Q: What is the target, and where does the binder sit on it?

A: The target is an acyl carrier protein from Bacillota, a small protein that carries growing fatty acid chains. The site spans the start of its first helix, a nearby loop and its C-terminal helical region.

Q: The target sequence is MTFDKLKAIIVEQFDVDEALVTPEADMQEDLGIDSLDVVDLIVIISEEFDIEIPDEAVDNIKTVGDIVAYIDSQQAE

The starting binder, a nanobody of 116 residues, is EVQLVESGGGQVETGGSLRLSCQASGSGVDRYAFAWFRQRPGKEREFVATISARGDETTYGSSVKGRFTISRDNAKSTVYLQMNSLKPEDTAVYYCYAFLVGGHSWGQGTQVTVSS

Computed backbone of the complex, before any changes:
């Protein structure tokens, strides 16, 4: 599942408590992941899910749920 | 953009079952993924379950896995949470949460009380 894979990436990459990774969690305020960390995460996600995430989409990403929703929208065929 | 109304809460004994409903209205409901959160007395809001926009992927919090089931009926614009084997620690206000890129909405919550 997209959410499960994303959660595993976030936990492993940033050593974040798994329980804090929820769809409503704010990347910066709740998980402590700053804007540079988000860029690193986007690179990993782009490779893992074989998608492209343009800068304009990155600007709209604030929560874990935003990332899940974006990935799902790109993999809908 | 979407409005959410939870229902189905109430009082139930330990070991009992309850089904919550979240009725969504507004534009583009079928594009939203949904989640249930709960807030137990004196605790922060915690994740319960999430379901993808298409309804084909679900994930559960560790404390409810195997006991709760999230589902959705797109024809009725409704998301459900089937709660089985209820315990007193499941007592909480349960909130429906809808999300897509750039947008989210919370419901106002429905109280679930599990007595011993």
């Amino acid at each position: 599942m997209t959410f499960d894979k994303l959660k595993a990436i976030i936990v492993e990459q940033f050593d974040v408590d798994e329980a804090l990774v929820t769809p409503e969690a704010d990347m910066q305020e709740d998980l402590g992941i700053d804007s540079l960390d988000v860029v690193d995460l986007i690179v990993i996600i782009s490779e893992e899910f074989d998608i492209e995430i343009p800068d304009e989409a990155v600007d709209n990403i604030k929560t874990v749920g935003d990332i899940v929703a974006y990935i799902d929208s790109q993999q809908a065929e | 953009e979407v409005q959410l109304v939870e229902s189905g809460g109430g009082q139930v004994e330990t070991g009992g079952s309850l089904r919550l409903s979240c009725q969504a209205s507004g534009s583009g409901v079928d594009r939203y993924a949904f989640a249930w959160f709960r807030q137990r007395p004196g605790k922060e809001r915690e994740f319960v379950a999430t379901i993808s926009a298409r309804g084909d992927e679900t994930t559960y919090g560790s404390s409810v896995k195997g006991r709760f089931t999230i589902s959705r009926d797109n024809a009725k614009s409704t998301v459900y949470l089937q709660m089985n084997s209820l315990k007193p620690e499941d007592t909480a206000v349960y909130y429906c949460y809808a999300f897509l890129v750039g947008g989210h909405s919370w419901g106002q919550g429905t109280q679930v009380t599990v007595s011993s």

How should I read the results?

A: Every structure is a model of the complex, and every binding outcome is a prediction drawn from such models, not a measurement. Numbering runs sequentially along each chain, without an antibody scheme. Each round makes substitutions in the binder's working design, the best so far, and is compared with it.

Q: What does Ser52→Ile in CDR2 do?

A: The predicted effect is negative. Ser52 only grazes the target's Asp72, and with isoleucine the complex has no reliable model. A branched hydrocarbon probably makes a poor neighbor for that carboxylate. Serine stays.

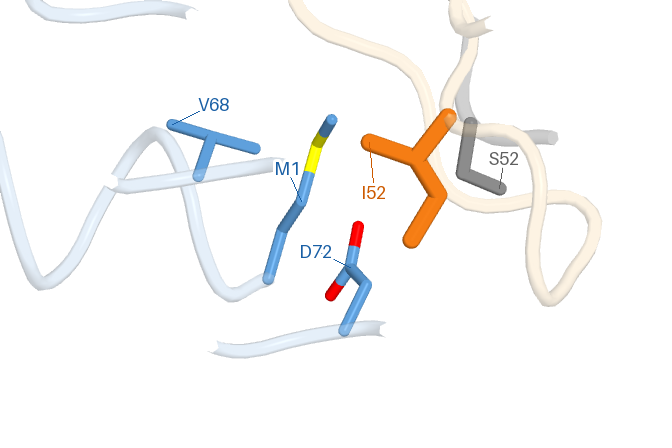
Ser52→Ile overlaid on the earlier pose near target Met1, Val68 and Asp72, with the old side chain gray, the new one orange and target residues blue. In every panel, a dashed line is a polar contact in that particular model; some don't hold up in repeat predictions, and the text doesn't count them.

Q: And Thr59→Ser, also in CDR2?

A: This is predicted to improve binding. Threonine packs against the target's Phe3 and Asp4 and hydrogen bonds to Asp4. Serine keeps that bond and the Phe3 contact, giving up only the packing on Asp4. The hydroxyl seems to be the useful part, and may settle more easily without the methyl. Ser59 joins the working design.

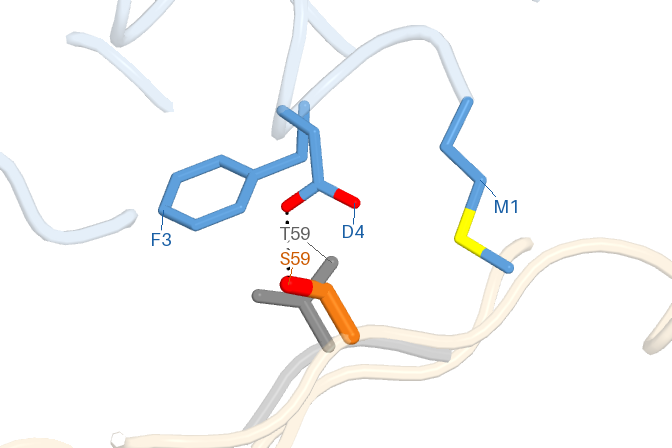
Thr59→Ser beside target Met1, Phe3 and Asp4.

Q: What about Gly102→Pro in CDR3?

A: It is predicted to impair binding severely. The glycine backbone hydrogen bonds to the target's Asp66, while the proline variant cannot be placed with confidence. Proline lacks an amide hydrogen and restricts the backbone, either of which could break that bond. Glycine is kept.

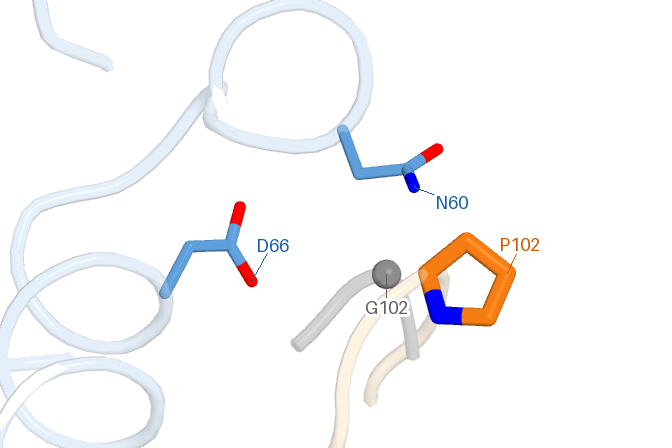
Gly102→Pro overlaid on the earlier pose, with target Asn60 and Asp66.

Q: How does Thr58→Ile in CDR2 fare?

A: The predicted effect is neutral. Either side chain merely brushes the target's Met1 and Asp4, so the added hydrocarbon has little to cover. Binder Arg54 loses its contact with target Ala76 at no evident cost. Threonine remains.

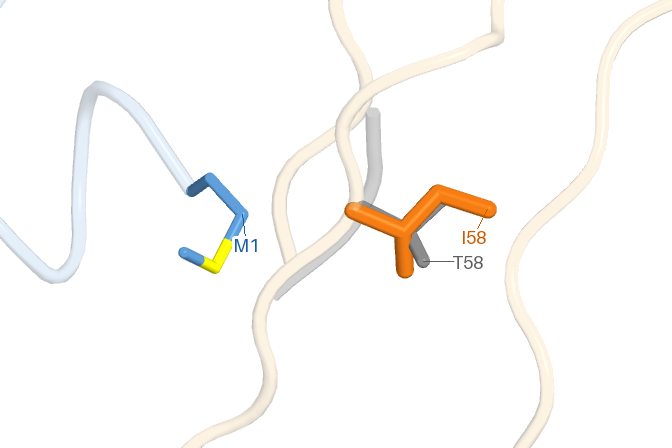
Thr58→Ile near target Met1.

Q: What comes of Glu57→Asp next door?

A: The predicted effect is positive. Glutamate rests against the target's Met1 and hydrogen bonds to Thr2, including its backbone. Aspartate keeps these contacts and adds a bond to the Met1 backbone, although it too lies near the like charge of target Asp72. The shorter side chain appears to position its carboxylate better against the target's N-terminus. Asp57 is carried forward.

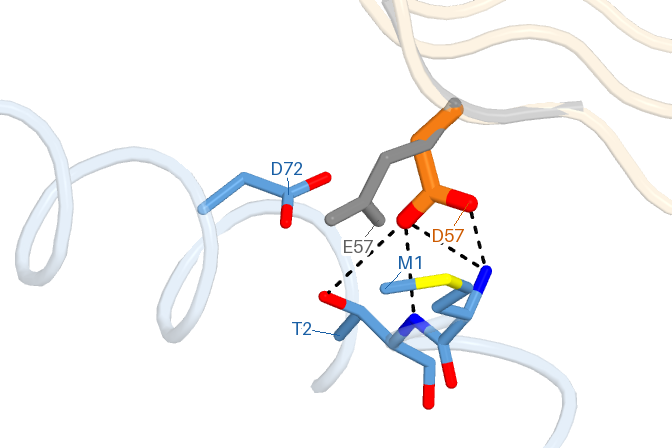
Glu57→Asp with target Met1, Thr2 and Asp72.

Q: What happens with Phe99→Lys in CDR3?

A: The predicted effect is strongly negative. The ring lies on the target's Pro23, Gly65 and Val68, and lysine gives no dependable binding geometry. Although the target is acidic overall, this patch is nonpolar and probably suits a flat ring better than a flexible, charged chain. Phenylalanine stays.

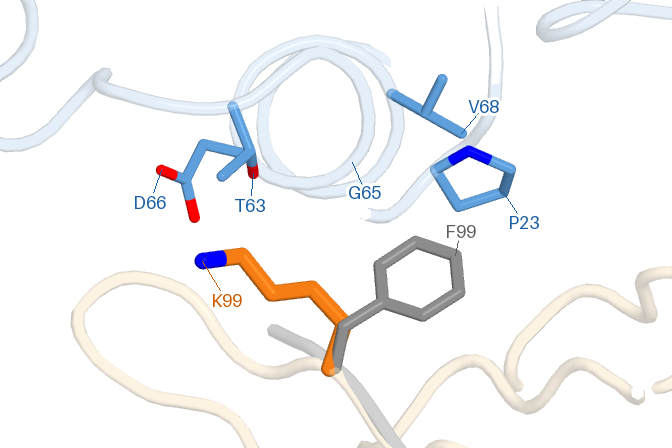
Phe99→Lys overlaid on the earlier pose, with target Pro23, Gly65 and Val68.

Q: What about Arg31→Glu in CDR1 together with Asp57→Ser and Val101→Phe?

A: The trio is predicted to impair binding greatly, and is dropped. Binder Arg31 has no consistent target contact, Asp57 holds the target's N-terminus, and CDR3's Val101 packs against target Ala69 and Tyr70. Weakened hydrogen bonding, crowding or added negative charge could each contribute, but no trustworthy model emerges to separate them.

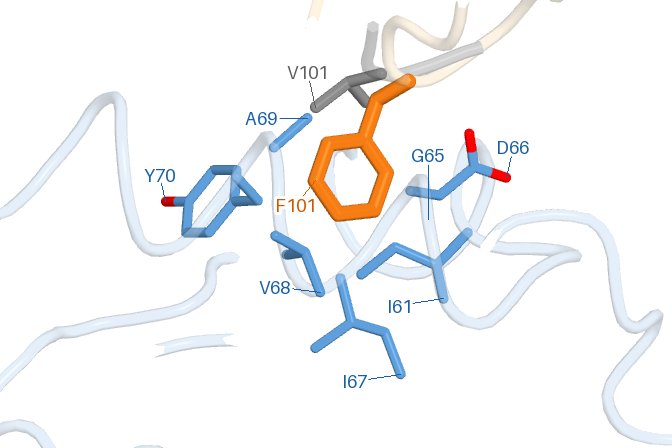
Val101→Phe overlaid on the earlier pose, with target Asp66, Ala69 and Tyr70.

Q: And Asp57→Phe by itself?

A: Its predicted effect is sharply negative. Aspartate hydrogen bonds to the target's Met1 and Thr2, which a phenyl ring cannot do, and the variant's placement is uncertain. Those bonds seem to matter more than removing a negative charge near target Asp72. Aspartate is retained.

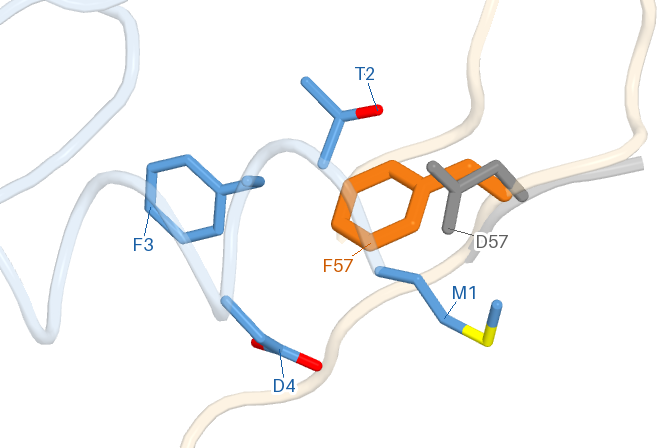
Asp57→Phe overlaid on the earlier pose, with target Met1, Thr2, Phe3 and Asp4.

Q: How do Thr50→Ile in CDR2, Phe99→Tyr and Gly102→Asn do together?

A: They are predicted to impair binding heavily, and none is adopted. The original residues meet the target at Phe3, the patch around Pro23, and Asp66, respectively. All three grow larger, so crowding is plausible, but the variant has no reliable pose and no single substitution can be blamed.

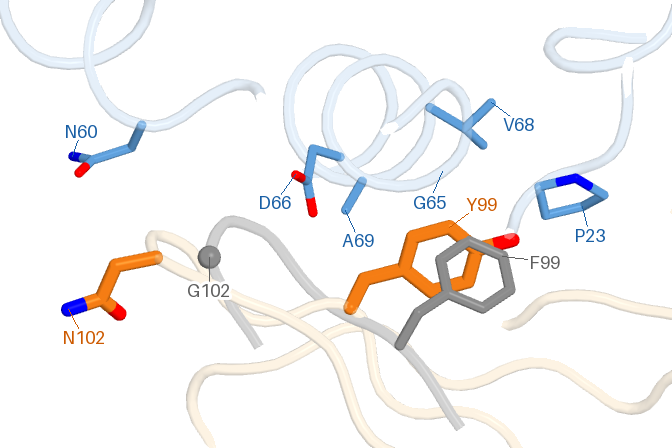
Phe99→Tyr and Gly102→Asn with target Pro23, Asn60, Asp66 and Val68.

Q: What does Ser52→Asn do?

A: It is predicted to improve binding. Where serine scarcely reaches the target's Asp72, asparagine packs against it and forms a hydrogen bond. Binder Asp57 also no longer sits close to that like charge. An amide offers both reach and a hydrogen bond donor, which may explain why it succeeds where isoleucine does not. Asn52 enters the working design.

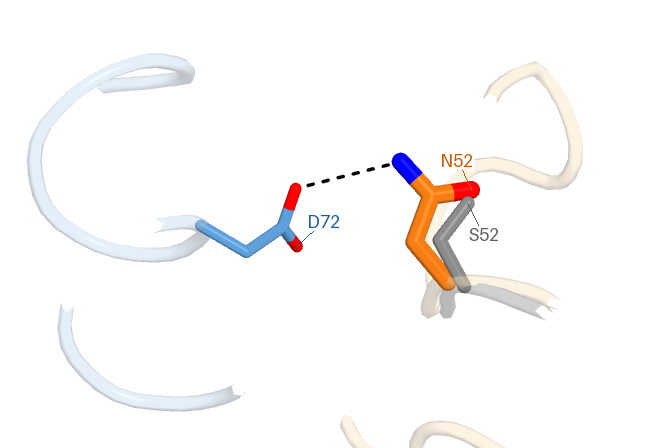
Ser52→Asn with target Asp72.

Q: And Val101→Ile?

A: The predicted effect is negative. Valine lies against the target's Ala69 and Tyr70, whereas isoleucine keeps Tyr70 but trades Ala69 for Asn60. One extra carbon may be enough to spoil a close fit on the helix. Valine stays.

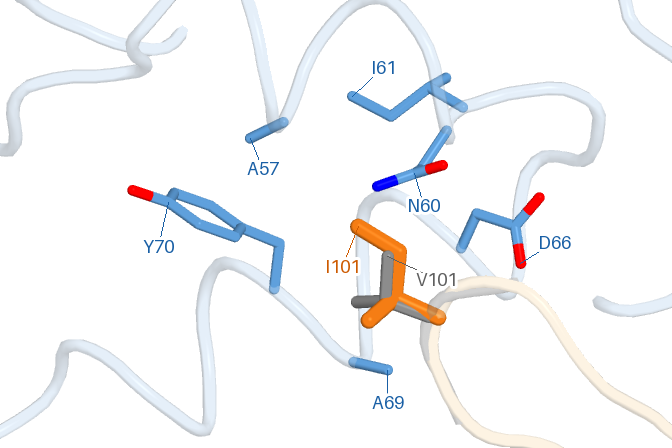
Val101→Ile with target Asn60, Ala69 and Tyr70.

Q: What about Phe99→Tyr on its own?

A: Predicted binding is essentially unchanged. Both rings cover the target's Pro23, Gly65 and Val68, and the hydroxyl gains no hydrogen bond to the target. This suggests that the earlier trouble with Thr50→Ile and Gly102→Asn does not come from tyrosine alone. The working design keeps phenylalanine.

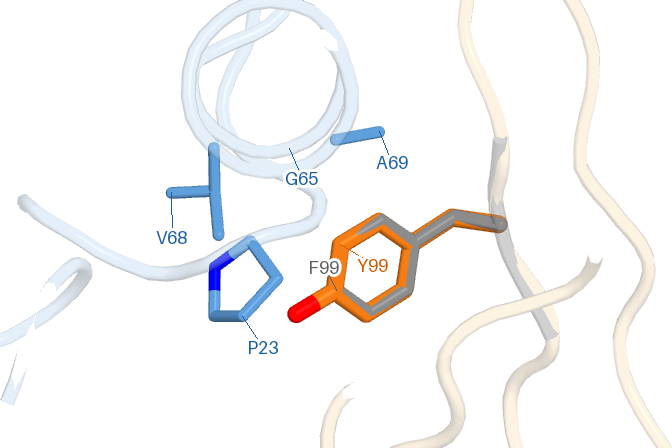
Phe99→Tyr with target Pro23, Gly65 and Val68.

Q: And Phe99→Tyr combined with Leu100→Thr and Gly103→Arg, all in CDR3?

A: The predicted effect is positive, and all three are carried forward. The contacts do not explain why: the ring covers the same patch, binder position 100 still only skims target Asp66 and Ala69, and position 103 only skims Asp66. Arginine may suit the acidic surface and threonine may expose less hydrocarbon, but neither is tested alone.

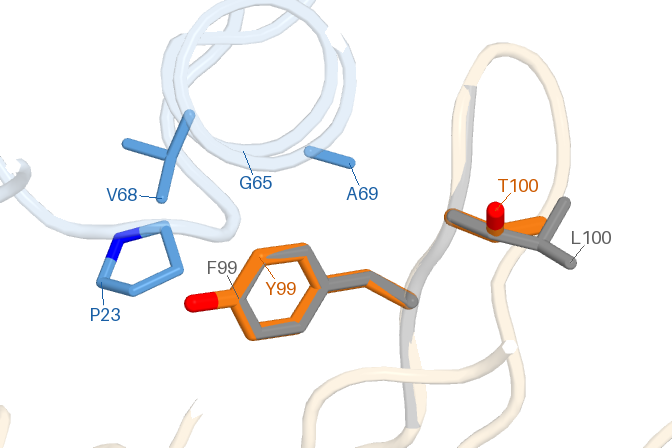
Phe99→Tyr and Leu100→Thr with target Pro23, Gly65, Val68 and Ala69.

Q: What does Tyr99→Lys do?

A: A large negative effect is predicted. Tyrosine covers the target's Pro23, Gly65 and Val68, and lysine again leaves the binder without a convincing pose. The altered neighbors in CDR3 apparently do not make up for losing the ring. Tyrosine stays.

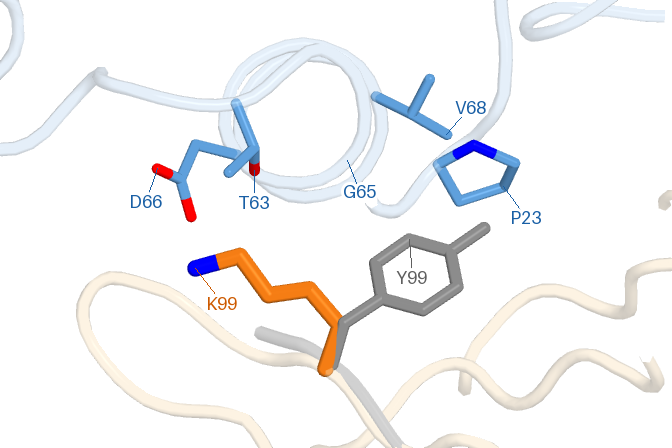
Tyr99→Lys overlaid on the earlier pose, with target Pro23, Gly65 and Val68.

Q: What about Arg54→Glu and Ser59→Thr in CDR2, with Tyr97→Gly in CDR3?

A: This set is predicted to impair binding badly, and is discarded. Binder Arg54 forms a salt bridge with target Asp72, which glutamate would be expected to repel. Glycine removes a ring that packs on target Pro23 and Glu24, and threonine reverses an earlier favorable substitution beside target Asp4. The modeled complex is unreliable, and each one's share is unknown.

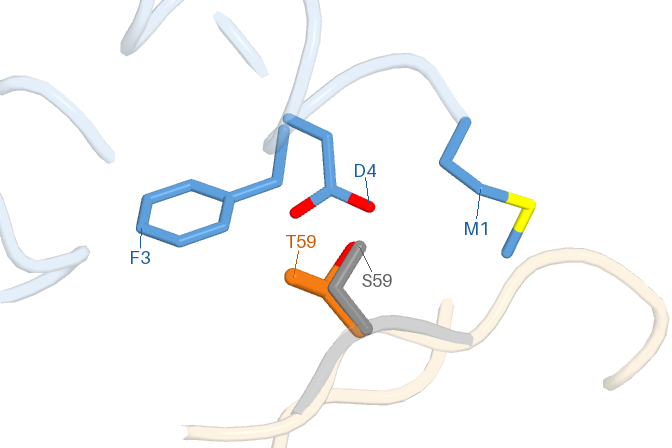
Ser59→Thr overlaid on the earlier pose, with target Met1, Phe3 and Asp4.

Q: How does Tyr99→Asn fare?

A: The predicted effect is markedly negative. The ring's cover over target Pro23, Gly65 and Val68 gives way to a small polar amide, and no credible pose results. Since asparagine is uncharged, lysine's charge is probably not the whole problem here, and losing the ring is the common factor. Tyrosine is kept.

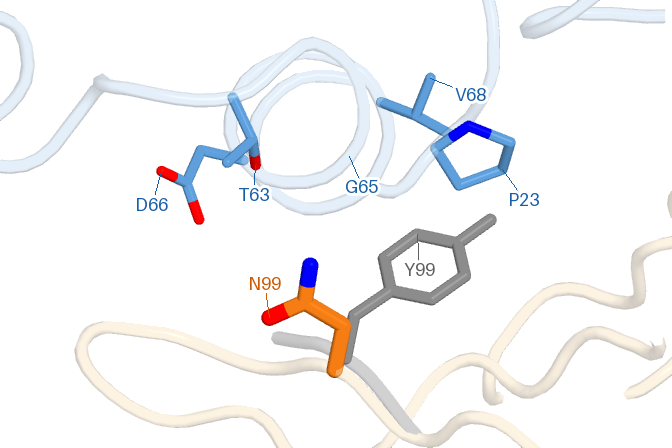
Tyr99→Asn overlaid on the earlier pose, with target Pro23, Gly65 and Val68.

Q: And Asn52→His, Asp57→Val and Tyr97→Ile together?

A: They are predicted to impair binding substantially, and are set aside. Binder Asn52 hydrogen bonds to target Asp72, Asp57 bonds to target Thr2, and Tyr97 rests on target Pro23 and Glu24. Valine's side chain cannot hydrogen bond, and the other two substitutions change shape considerably. With no dependable model, the cause stays unresolved.

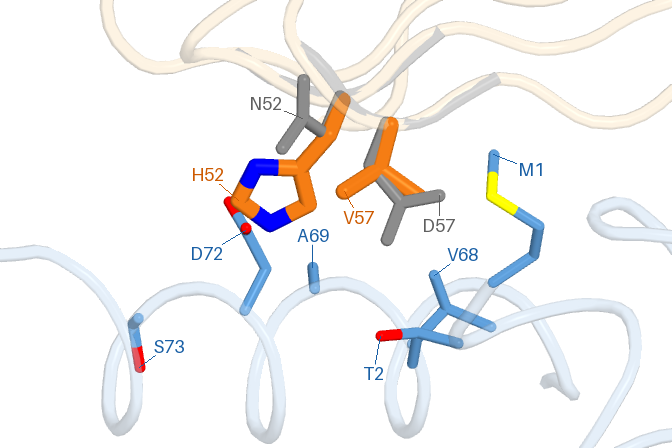
Asp57→Val and Asn52→His overlaid on the earlier pose, with target Met1, Thr2 and Asp72.

Q: What comes of Ser59→Asn?

A: The predicted effect is negative. Like serine, asparagine touches the target's Phe3 and hydrogen bonds to Asp4. Elsewhere, binder Thr50 gains contact with target Pro23, and binder Asp57 packs on target Thr2 and bonds to the Phe3 backbone, but binder Tyr99 loses target Val68. The larger residue may nudge the binder out of its best seating. Serine remains.

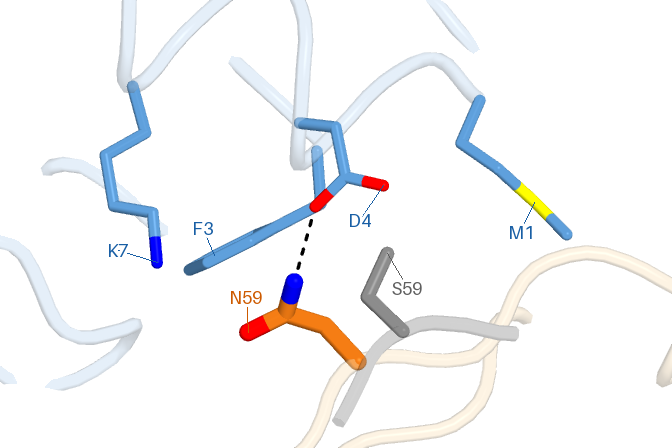
Ser59→Asn with target Phe3, Asp4 and Lys7.

Q: What about Gly102→Ser?

A: It is predicted to impair binding. Serine keeps the backbone hydrogen bond to target Asp66 and adds one to the backbone of target Asn60, so the contacts do not account for the loss. Considered with the proline result, this suggests the loop needs glycine's conformational freedom. Glycine stays.

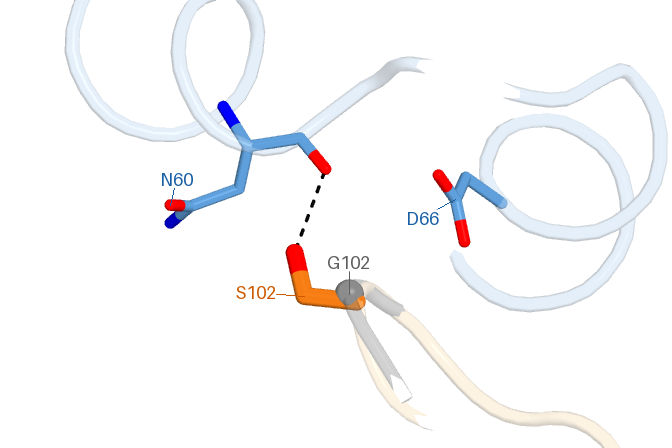
Gly102→Ser with target Asn60 and Asp66.

Q: Which design is best overall?

A: It is the one carrying Ser52→Asn, Glu57→Asp, Thr59→Ser, Phe99→Tyr, Leu100→Thr and Gly103→Arg. Its interface is modeled with confidence, and it is predicted to bind far better than the starting nanobody.

Its sequence is EVQLVESGGGQVETGGSLRLSCQASGSGVDRYAFAWFRQRPGKEREFVATINARGDDTSYGSSVKGRFTISRDNAKSTVYLQMNSLKPEDTAVYYCYAYTVGRHSWGQGTQVTVSS

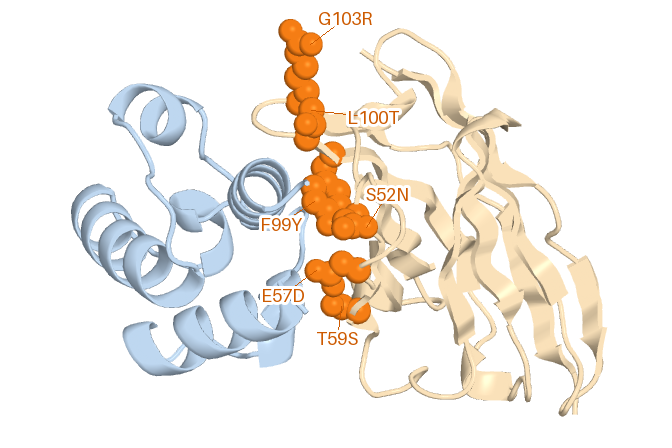
The final complex, with the target pale blue, the binder pale orange and the side chains that differ from the start as orange spheres.

Q: What does this target want from a binder?

A: In CDR2, the predictions favor polar side chains of the right length: aspartate at 57 for the target's N-terminus, serine at 59 for target Asp4, and asparagine at 52 for target Asp72. Binder Arg54 also pairs with Asp72, though its contribution is not isolated.

In CDR3, they favor an aromatic ring at 99 over target Pro23, Gly65 and Val68, a compact valine at 101 against target Ala69 and Tyr70, and glycine at 102 beside target Asp66. Binder Thr100 and Arg103 are supported only as a package with Tyr99.

The binder's framework residues Phe37, Phe47 and Trp106, with Thr50 and Tyr97, complete the modeled packing around target Phe3 and the loop from Thr22 to Glu24, though none is varied alone.

The predictions argue against bulky nonpolar residues at binder positions 52 and 57, losing the ring at 99, enlarging 59 or 101, and replacing Gly102, even when the replacement adds a hydrogen bond.